# Side-chain replacements in a minibinder against a VOC domain-containing protein

The target, a VOC domain-containing protein: MAAPRSLFHLAYHVRDLNVSRQFYKSVLGCREGRSTDTWVDFDFFGHQISLHLGEPFKTTNTGKVGDHMVPMPHLGVILEYPEWRSLADRLIDAKTEFVMEPQIRFEGQPGEQYTMFFRDPSGNPIEVKGFKDLATVYNA

The starting 63-residue minibinder: GLTPAEQFLLKARNALESMKRHGTYTKDDARFMLKNFKHIAKRKKYEGLTLEQLEEIFEEIWG

Folding the sequences together gives this model.
């Protein structure tokens, strides 16, 4: 039986389309889709994100994650570890200021995960998790 | 107490030792975490903190 084919879609504002293209393509590794003068689509790790020129949404640092208070709301994606690792390396090489630095959570336990939290050039908050086995995403 | 540099070095040491103790991480995984600590050190610029100190800690534990 074929797996479901639905994709997630999210749209949000960015302050500058060209600056955003450089970040999403060159740092995050996303493939650009269709665009106009006011928006651009990206293949965001297999899902669709649409970046629209405008004022980014407001966030508050109210999400408790371990000892961190992270921005709410935020965008996230869960990757297999090699992809997460490659992305983390690129973000470090780009001299990213992280909200949460690349780190391991639940080390040595079921559901052990890698995580990092950063902002795009417009301040939009993004969390990326990594798992050595995606079957364990909900394990505790 | 400890200076900010000393606190940072202790944190880095504890993280690298924990990875070694668990036994499920490779030296390459630990080297990635060293890269991350160096990145943070370059941004924070705590007085008395050097990248060589971080490399020494890595070599003591994973060398």
């Amino acid at each position: 039986m074929a797996a479901p084919r639905s994709l997630f879609h999210l749209a949000y504002h960015v302050r500058d389309l060209n600056v955003s293209r450089q970040f999403y393509k060159s740092v995050l590794g996303c493939r650009e889709g269709r665009s106009t003068d006011t928006w651009v689509d990206f293949d965001f790790f297999g899902h669709q994100i649409s970046l629209h020129l405008g004022e980014p949404f407001k966030t508050t640092n109210t999400g408790k994650v371990g000892d961190h208070m992270v921005p709410m709301p935020h965008l996230g994606v869960i990757l297999e570890y090699p992809e997460w690792r490659s992305l983390a390396d690129r973000l470090i090489d780009a001299k990213t200021e992280f909200v949460m630095e690349p780190q391991i959570r639940f080390e040595g336990q079921p559901g052990e995960q890698y995580t990092m939290f950063f902002r795009d050039p417009s301040g939009n908050p993004i969390e990326v998790k990594g798992f050595k086995d995606l079957a364990t995403v909900y394990n505790a | 107490g400890l200076t900010p540099a000393e606190q940072f070095l202790l944190k880095a040491r504890n993280a690298l030792e924990s990875m070694k103790r668990h036994g499920t991480y490779t030296k390459d995984d630990a080297r990635f975490m060293l890269k991350n600590f160096k990145h943070i050190a370059k941004r924070k610029k705590y007085e008395g903190l050097t990248l060589e100190q971080l490399e020494e800690i890595f070599e003591e534990i994973w060398g």

The site combined nonpolar target residues, including Trp84, Ala88, Ile92 and Pro102, with basic Arg85 and Lys132 and several acidic side chains. The binder met it through helix 2, part of helix 1 and the connecting loop. Residues cited with numbers above 63 belong to the target, and the rest to the binder.

All structures and binding effects were computed, not measured. Each round modified the best design so far, called the parent.

## Round 1: F32Y

Phe32, in helix 2, lay against Trp84, Arg85, Ala88, Asp89, Ile92 and Pro102. The F32Y variant was predicted to bind worse and was dropped. It could not be placed reliably on the target; perhaps this largely nonpolar patch accommodated a hydroxyl poorly.

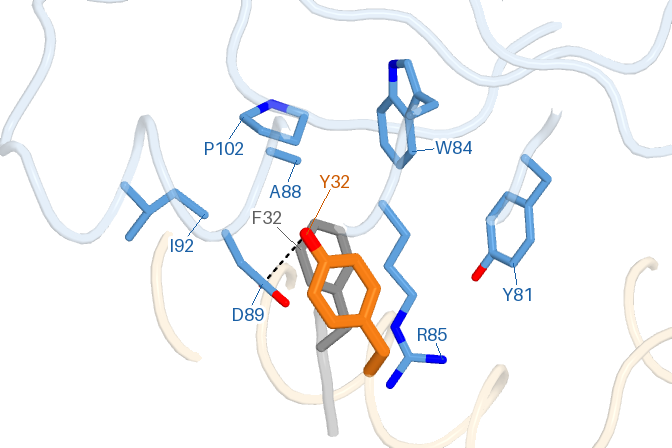
F32Y near Trp84, Ala88 and Ile92, with the old side chain gray, the new one orange and target residues blue. Throughout, dashed lines are the polar contacts of just the one model drawn; a bond that most other predictions lack is treated as absent in the text.

## Round 2: N36V

Asn36, in helix 2, touched Pro102 and hydrogen-bonded to its backbone. In the model, N36V left the binder holding far more tightly, and the variant became the parent. Val36 gave up the hydrogen bond but kept the packing, suggesting that a compact nonpolar group suited the proline ring better than an amide.

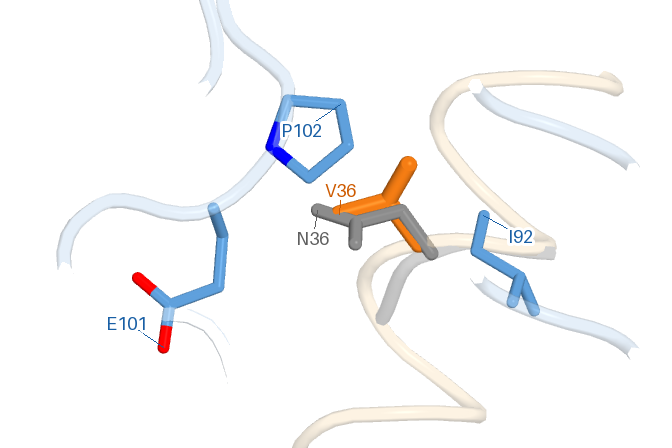
N36V beside target Glu101 and Pro102.

## Round 3: K35N

Lys35, in helix 2, formed salt bridges with Asp89 and Asp93 and rested on Ile92. Due to N replacing K here, the predicted interaction was severely undermined. Short, neutral Asn35 made no lasting contact, probably because it could not reach the aspartates. The His22–Glu107 hydrogen bond and Asp29–Lys132 salt bridge also disappeared.

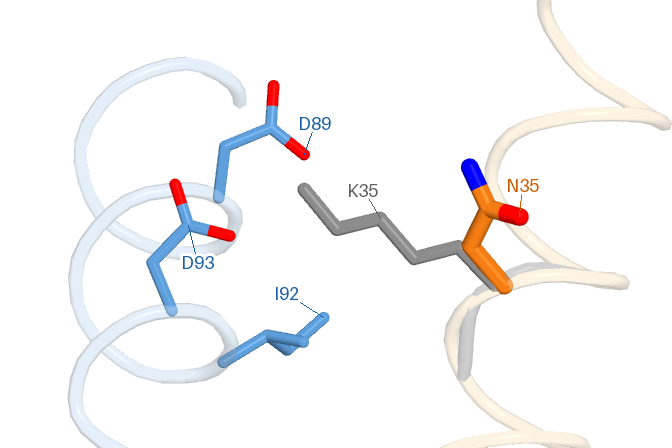
K35N with target Asp89, Ile92 and Asp93.

## Round 4: I40Y/R43K

Further along helix 2, Ile40 touched Glu101, while Arg43 packed and paired with Glu97 and hydrogen-bonded to the Lys95 backbone. According to the prediction, I40Y/R43K bound far worse than the parent. Tyr40 still touched Glu101, but Lys43 kept only the salt bridge. The binder shifted, separating Ser18 and His22 from Glu107. Either the added bulk or the missing guanidinium could have been responsible.

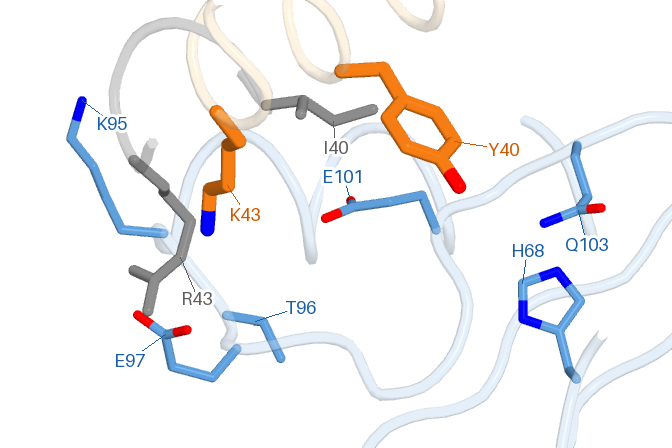
I40Y/R43K near target Lys95, Glu97 and Glu101.

## Round 5: H39A

His39, in helix 2, contacted Ile92, Lys95 and Phe98 and hydrogen-bonded to the Thr96 backbone. With H39A, the modelled complex stayed about as stable as before, and the parent was retained. Ala39 only grazed Ile92, while Arg43 switched its salt bridge from Glu97 to Glu101. The histidine's contacts apparently added little, or the switch compensated.

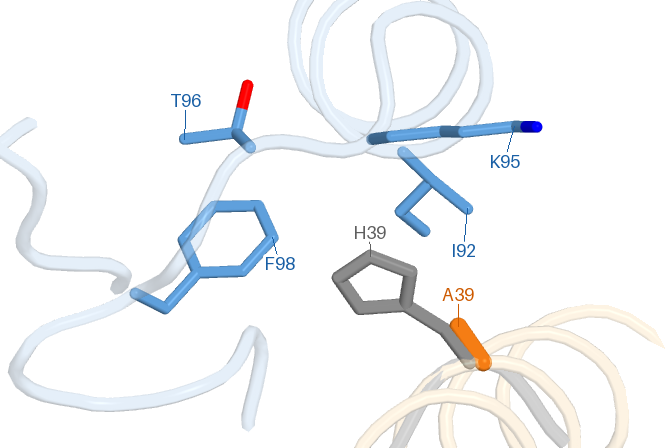
H39A among target Ile92, Lys95, Thr96 and Phe98.

## Round 6: T24E

Thr24, in the binder's loop, lightly brushed Lys132. The T24E variant was set aside, with weaker predicted binding. Glu24 likewise scarcely met Lys132, and Tyr25 lost its packing against Glu112. The added negative charge may have been unfavorable near that target glutamate.

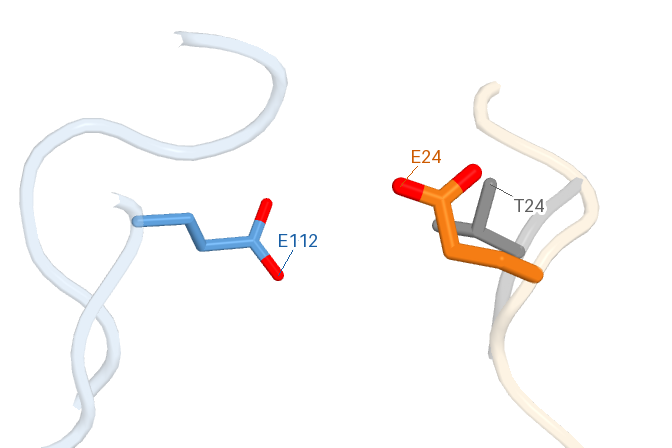
T24E beside target Glu112.

## Round 7: D28T

Asp28, early in helix 2, held Arg85 through a salt bridge and a backbone hydrogen bond. D28T was expected to leave the binder attached far less tightly. No dependable arrangement of the complex emerged, plausibly because neutral threonine could not replace the charge pairing.

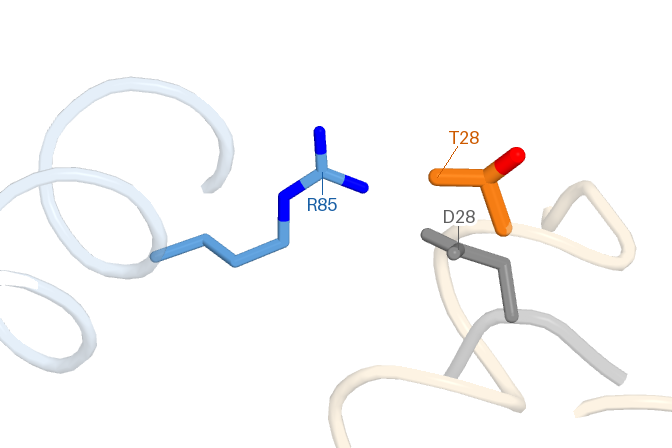
D28T beside target Arg85.

## Round 8: D29E

Neighboring Asp29 hydrogen-bonded to Tyr81 and formed salt bridges with Arg85 and Lys132. Due to D29E, the computed interaction was reinforced, and the replacement was carried forward. The longer Glu29 kept only the Lys132 bridge; Val36 gained packing against Glu101, while Asp28 lost its backbone bond to Arg85. These contacts did not readily explain the gain.

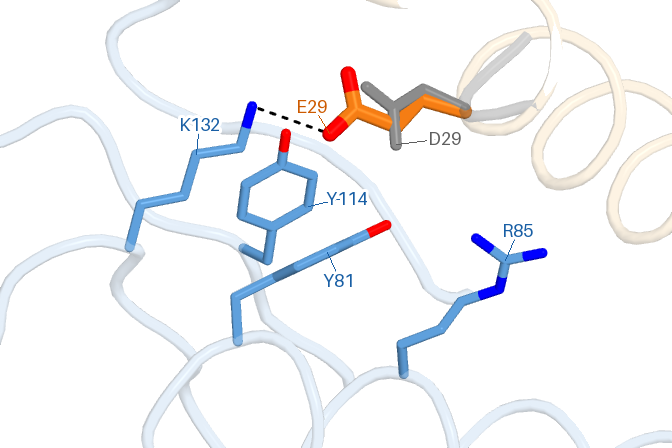
D29E with target Tyr81, Arg85 and Lys132.

## Round 9: K35W

Lys35 still linked Asp89 and Asp93 while touching Ile92. According to the prediction, the K35W variant bound far worse than the parent. Its position on the target was uncertain. A bulky, uncharged indole was presumably a poor partner for the aspartates.

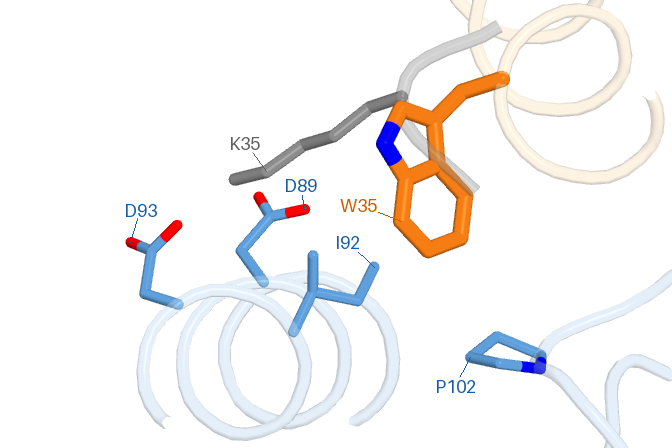
K35W near target Asp89, Ile92 and Asp93.

## Round 10: Y25I

Tyr25, in the loop, lay against Ile104, Glu107 and Glu112, hydrogen-bonding to the last. Owing to Y25I, the modelled complex weakened. Ile25 retained only Ile104. Thr24 gained hydrogen bonds to Glu112 and Lys132, and His22 met Gly108, but these apparently did not offset the lost tyrosine contacts in this parent.

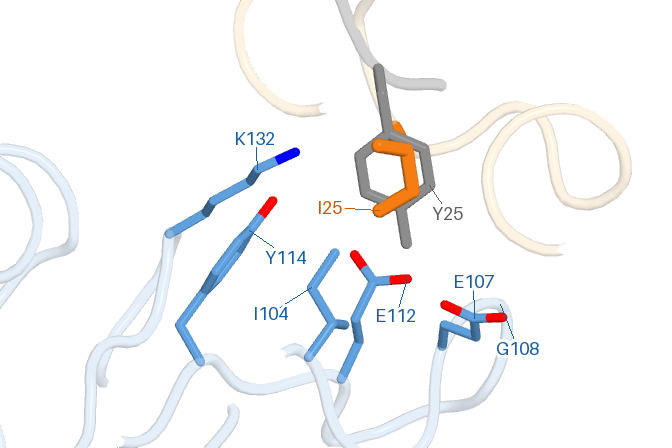
Y25I with target Ile104, Glu107 and Glu112.

## Round 11: Y25F/F32L

Tyr25 hydrogen-bonded to Glu112, and Phe32 spanned the patch from Trp84 to Pro102. The Y25F/F32L variant had far weaker predicted binding and was discarded. Phe25 preserved the ring's packing without the hydrogen bond, while Leu32 reached only Trp84 and Arg85. Both losses could have contributed.

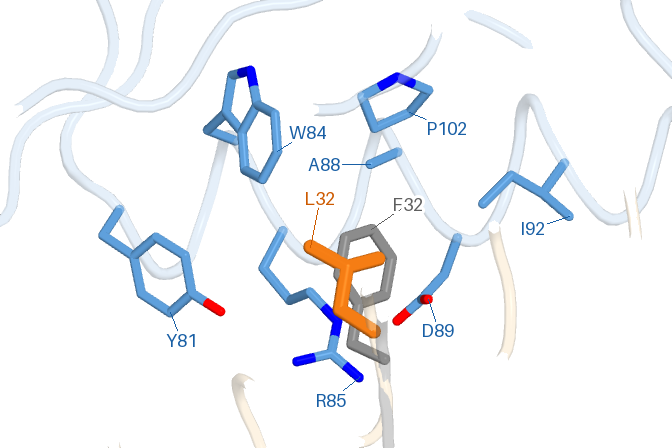
F32L near target Trp84, Arg85 and Pro102.

## Round 12: Y25S/K35R

Tyr25 covered Ile104, Glu107 and Glu112, while Lys35 engaged Asp89, Ile92 and Asp93. As modelled, Y25S/K35R left the binder holding more tightly, making this the new parent. Arg35 kept the lysine's contacts and added packing against Asp89. Ser25 hardly met the target, but Met19 and Thr24 gained hydrogen bonds to Glu107 and Glu112, respectively. The broader cation or a resettled loop may have helped; neither replacement was tested alone.

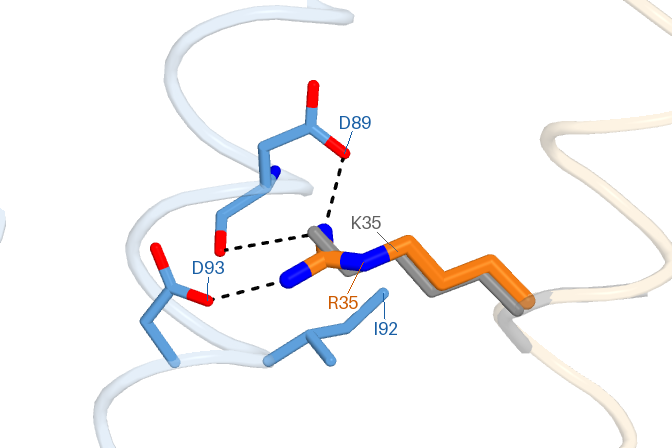
K35R with target Asp89, Ile92 and Asp93.

## Round 13: E29D

Glu29 now rested against Tyr81 and paired with Lys132. Under E29D, the predicted interaction was essentially undisturbed, and the parent kept glutamate. Asp29 added a hydrogen bond to Tyr81 and a salt bridge to Arg85, while Phe32 lost contact with Tyr114. Together with round 8, this suggested that glutamate's advantage depended on the surrounding sequence.

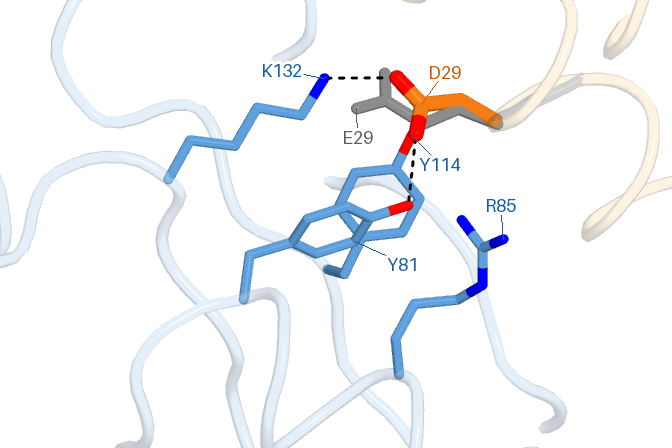
E29D among target Tyr81, Arg85, Tyr114 and Lys132.

## Round 14: S25W/H39D

Ser25 skimmed Ile104, Tyr114 and Lys132, while His39 engaged Ile92, Lys95, Thr96 and Phe98. According to the calculation, S25W/H39D bound far worse than the parent. Trp25 packed broadly, but Asp39 kept only Ile92, and Arg43 lost Glu97. Since alanine had been tolerated at position 39, the new charge near Glu97 or the tryptophan's bulk seemed likelier causes than the missing histidine.

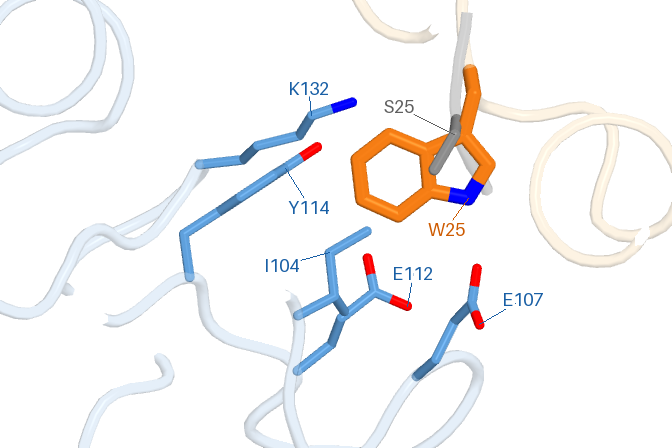
S25W with target Ile104, Glu112, Tyr114 and Lys132.

## Round 15: E29I/R43N

Glu29 and Arg43 formed salt bridges with Lys132 and Glu97, respectively. Owing to E29I/R43N, the complex was predicted to weaken greatly. No reliable binding geometry was found, possibly because charge pairs had been removed toward both ends of helix 2.

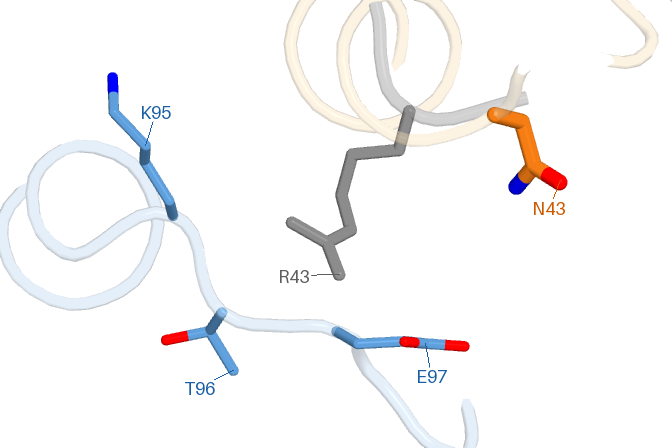
R43N, overlaid on the parent's pose, near target Lys95, Thr96 and Glu97.

## Round 16: F32L/R43E

Phe32 contacted Trp84, Arg85, Ala88, Asp89, Pro102 and Tyr114, while Arg43 held Glu97 and the Lys95 backbone. The F32L/R43E variant was computed to bind worse and was not kept. Leu32 again reached only Trp84 and Arg85, and Glu43 sat close to Glu97. Reduced packing, charge repulsion or both probably accounted for the decline.

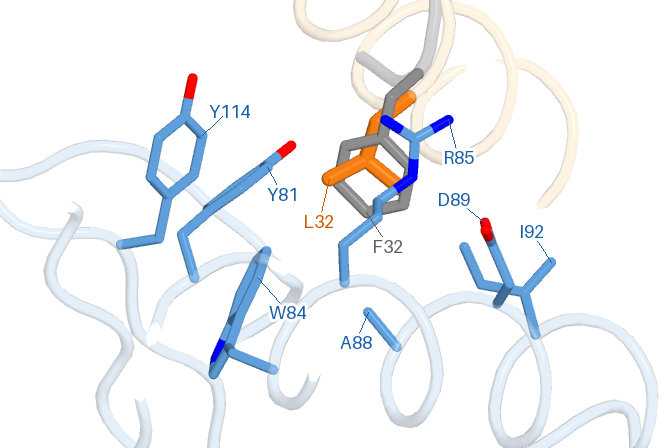
F32L beside target Trp84, Arg85 and Tyr114.

## The final design

The best design came from round 12 and carried Y25S/D29E/K35R/N36V. It was predicted to bind far better than the start.

Its sequence: GLTPAEQFLLKARNALESMKRHGTSTKDEARFMLRVFKHIAKRKKYEGLTLEQLEEIFEEIWG

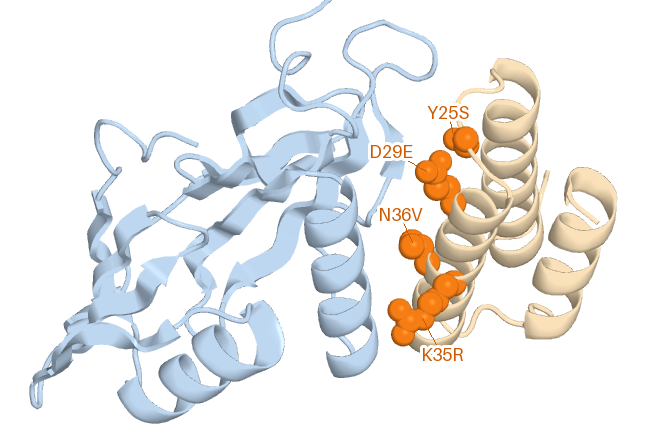
The final complex, with the target pale blue, the binder pale orange and side chains differing from the start as orange spheres.

Against this target, the predictions favored a helix 2 with nonpolar contacts flanked by complementary charges. Phenylalanine at position 32 suited the patch around Trp84 and Ala88, and valine at 36 suited Pro102. Around them, the preferred side chains were aspartate at 28 for Arg85, an acid at 29 for Lys132, and a long cation at 35 for Asp89 and Asp93. Arginine at 43, facing Glu97, also appeared useful, although it was only changed alongside other replacements. Position 39 tolerated alanine, and loop position 25 accepted serine when accompanied by Arg35.

The predictions disfavored neutral replacements at 28 and 35, tyrosine at 32, isoleucine at 25 and glutamate at 24. On the weaker evidence of paired replacements, they also argued against leucine at 32 and acids at 39 or 43.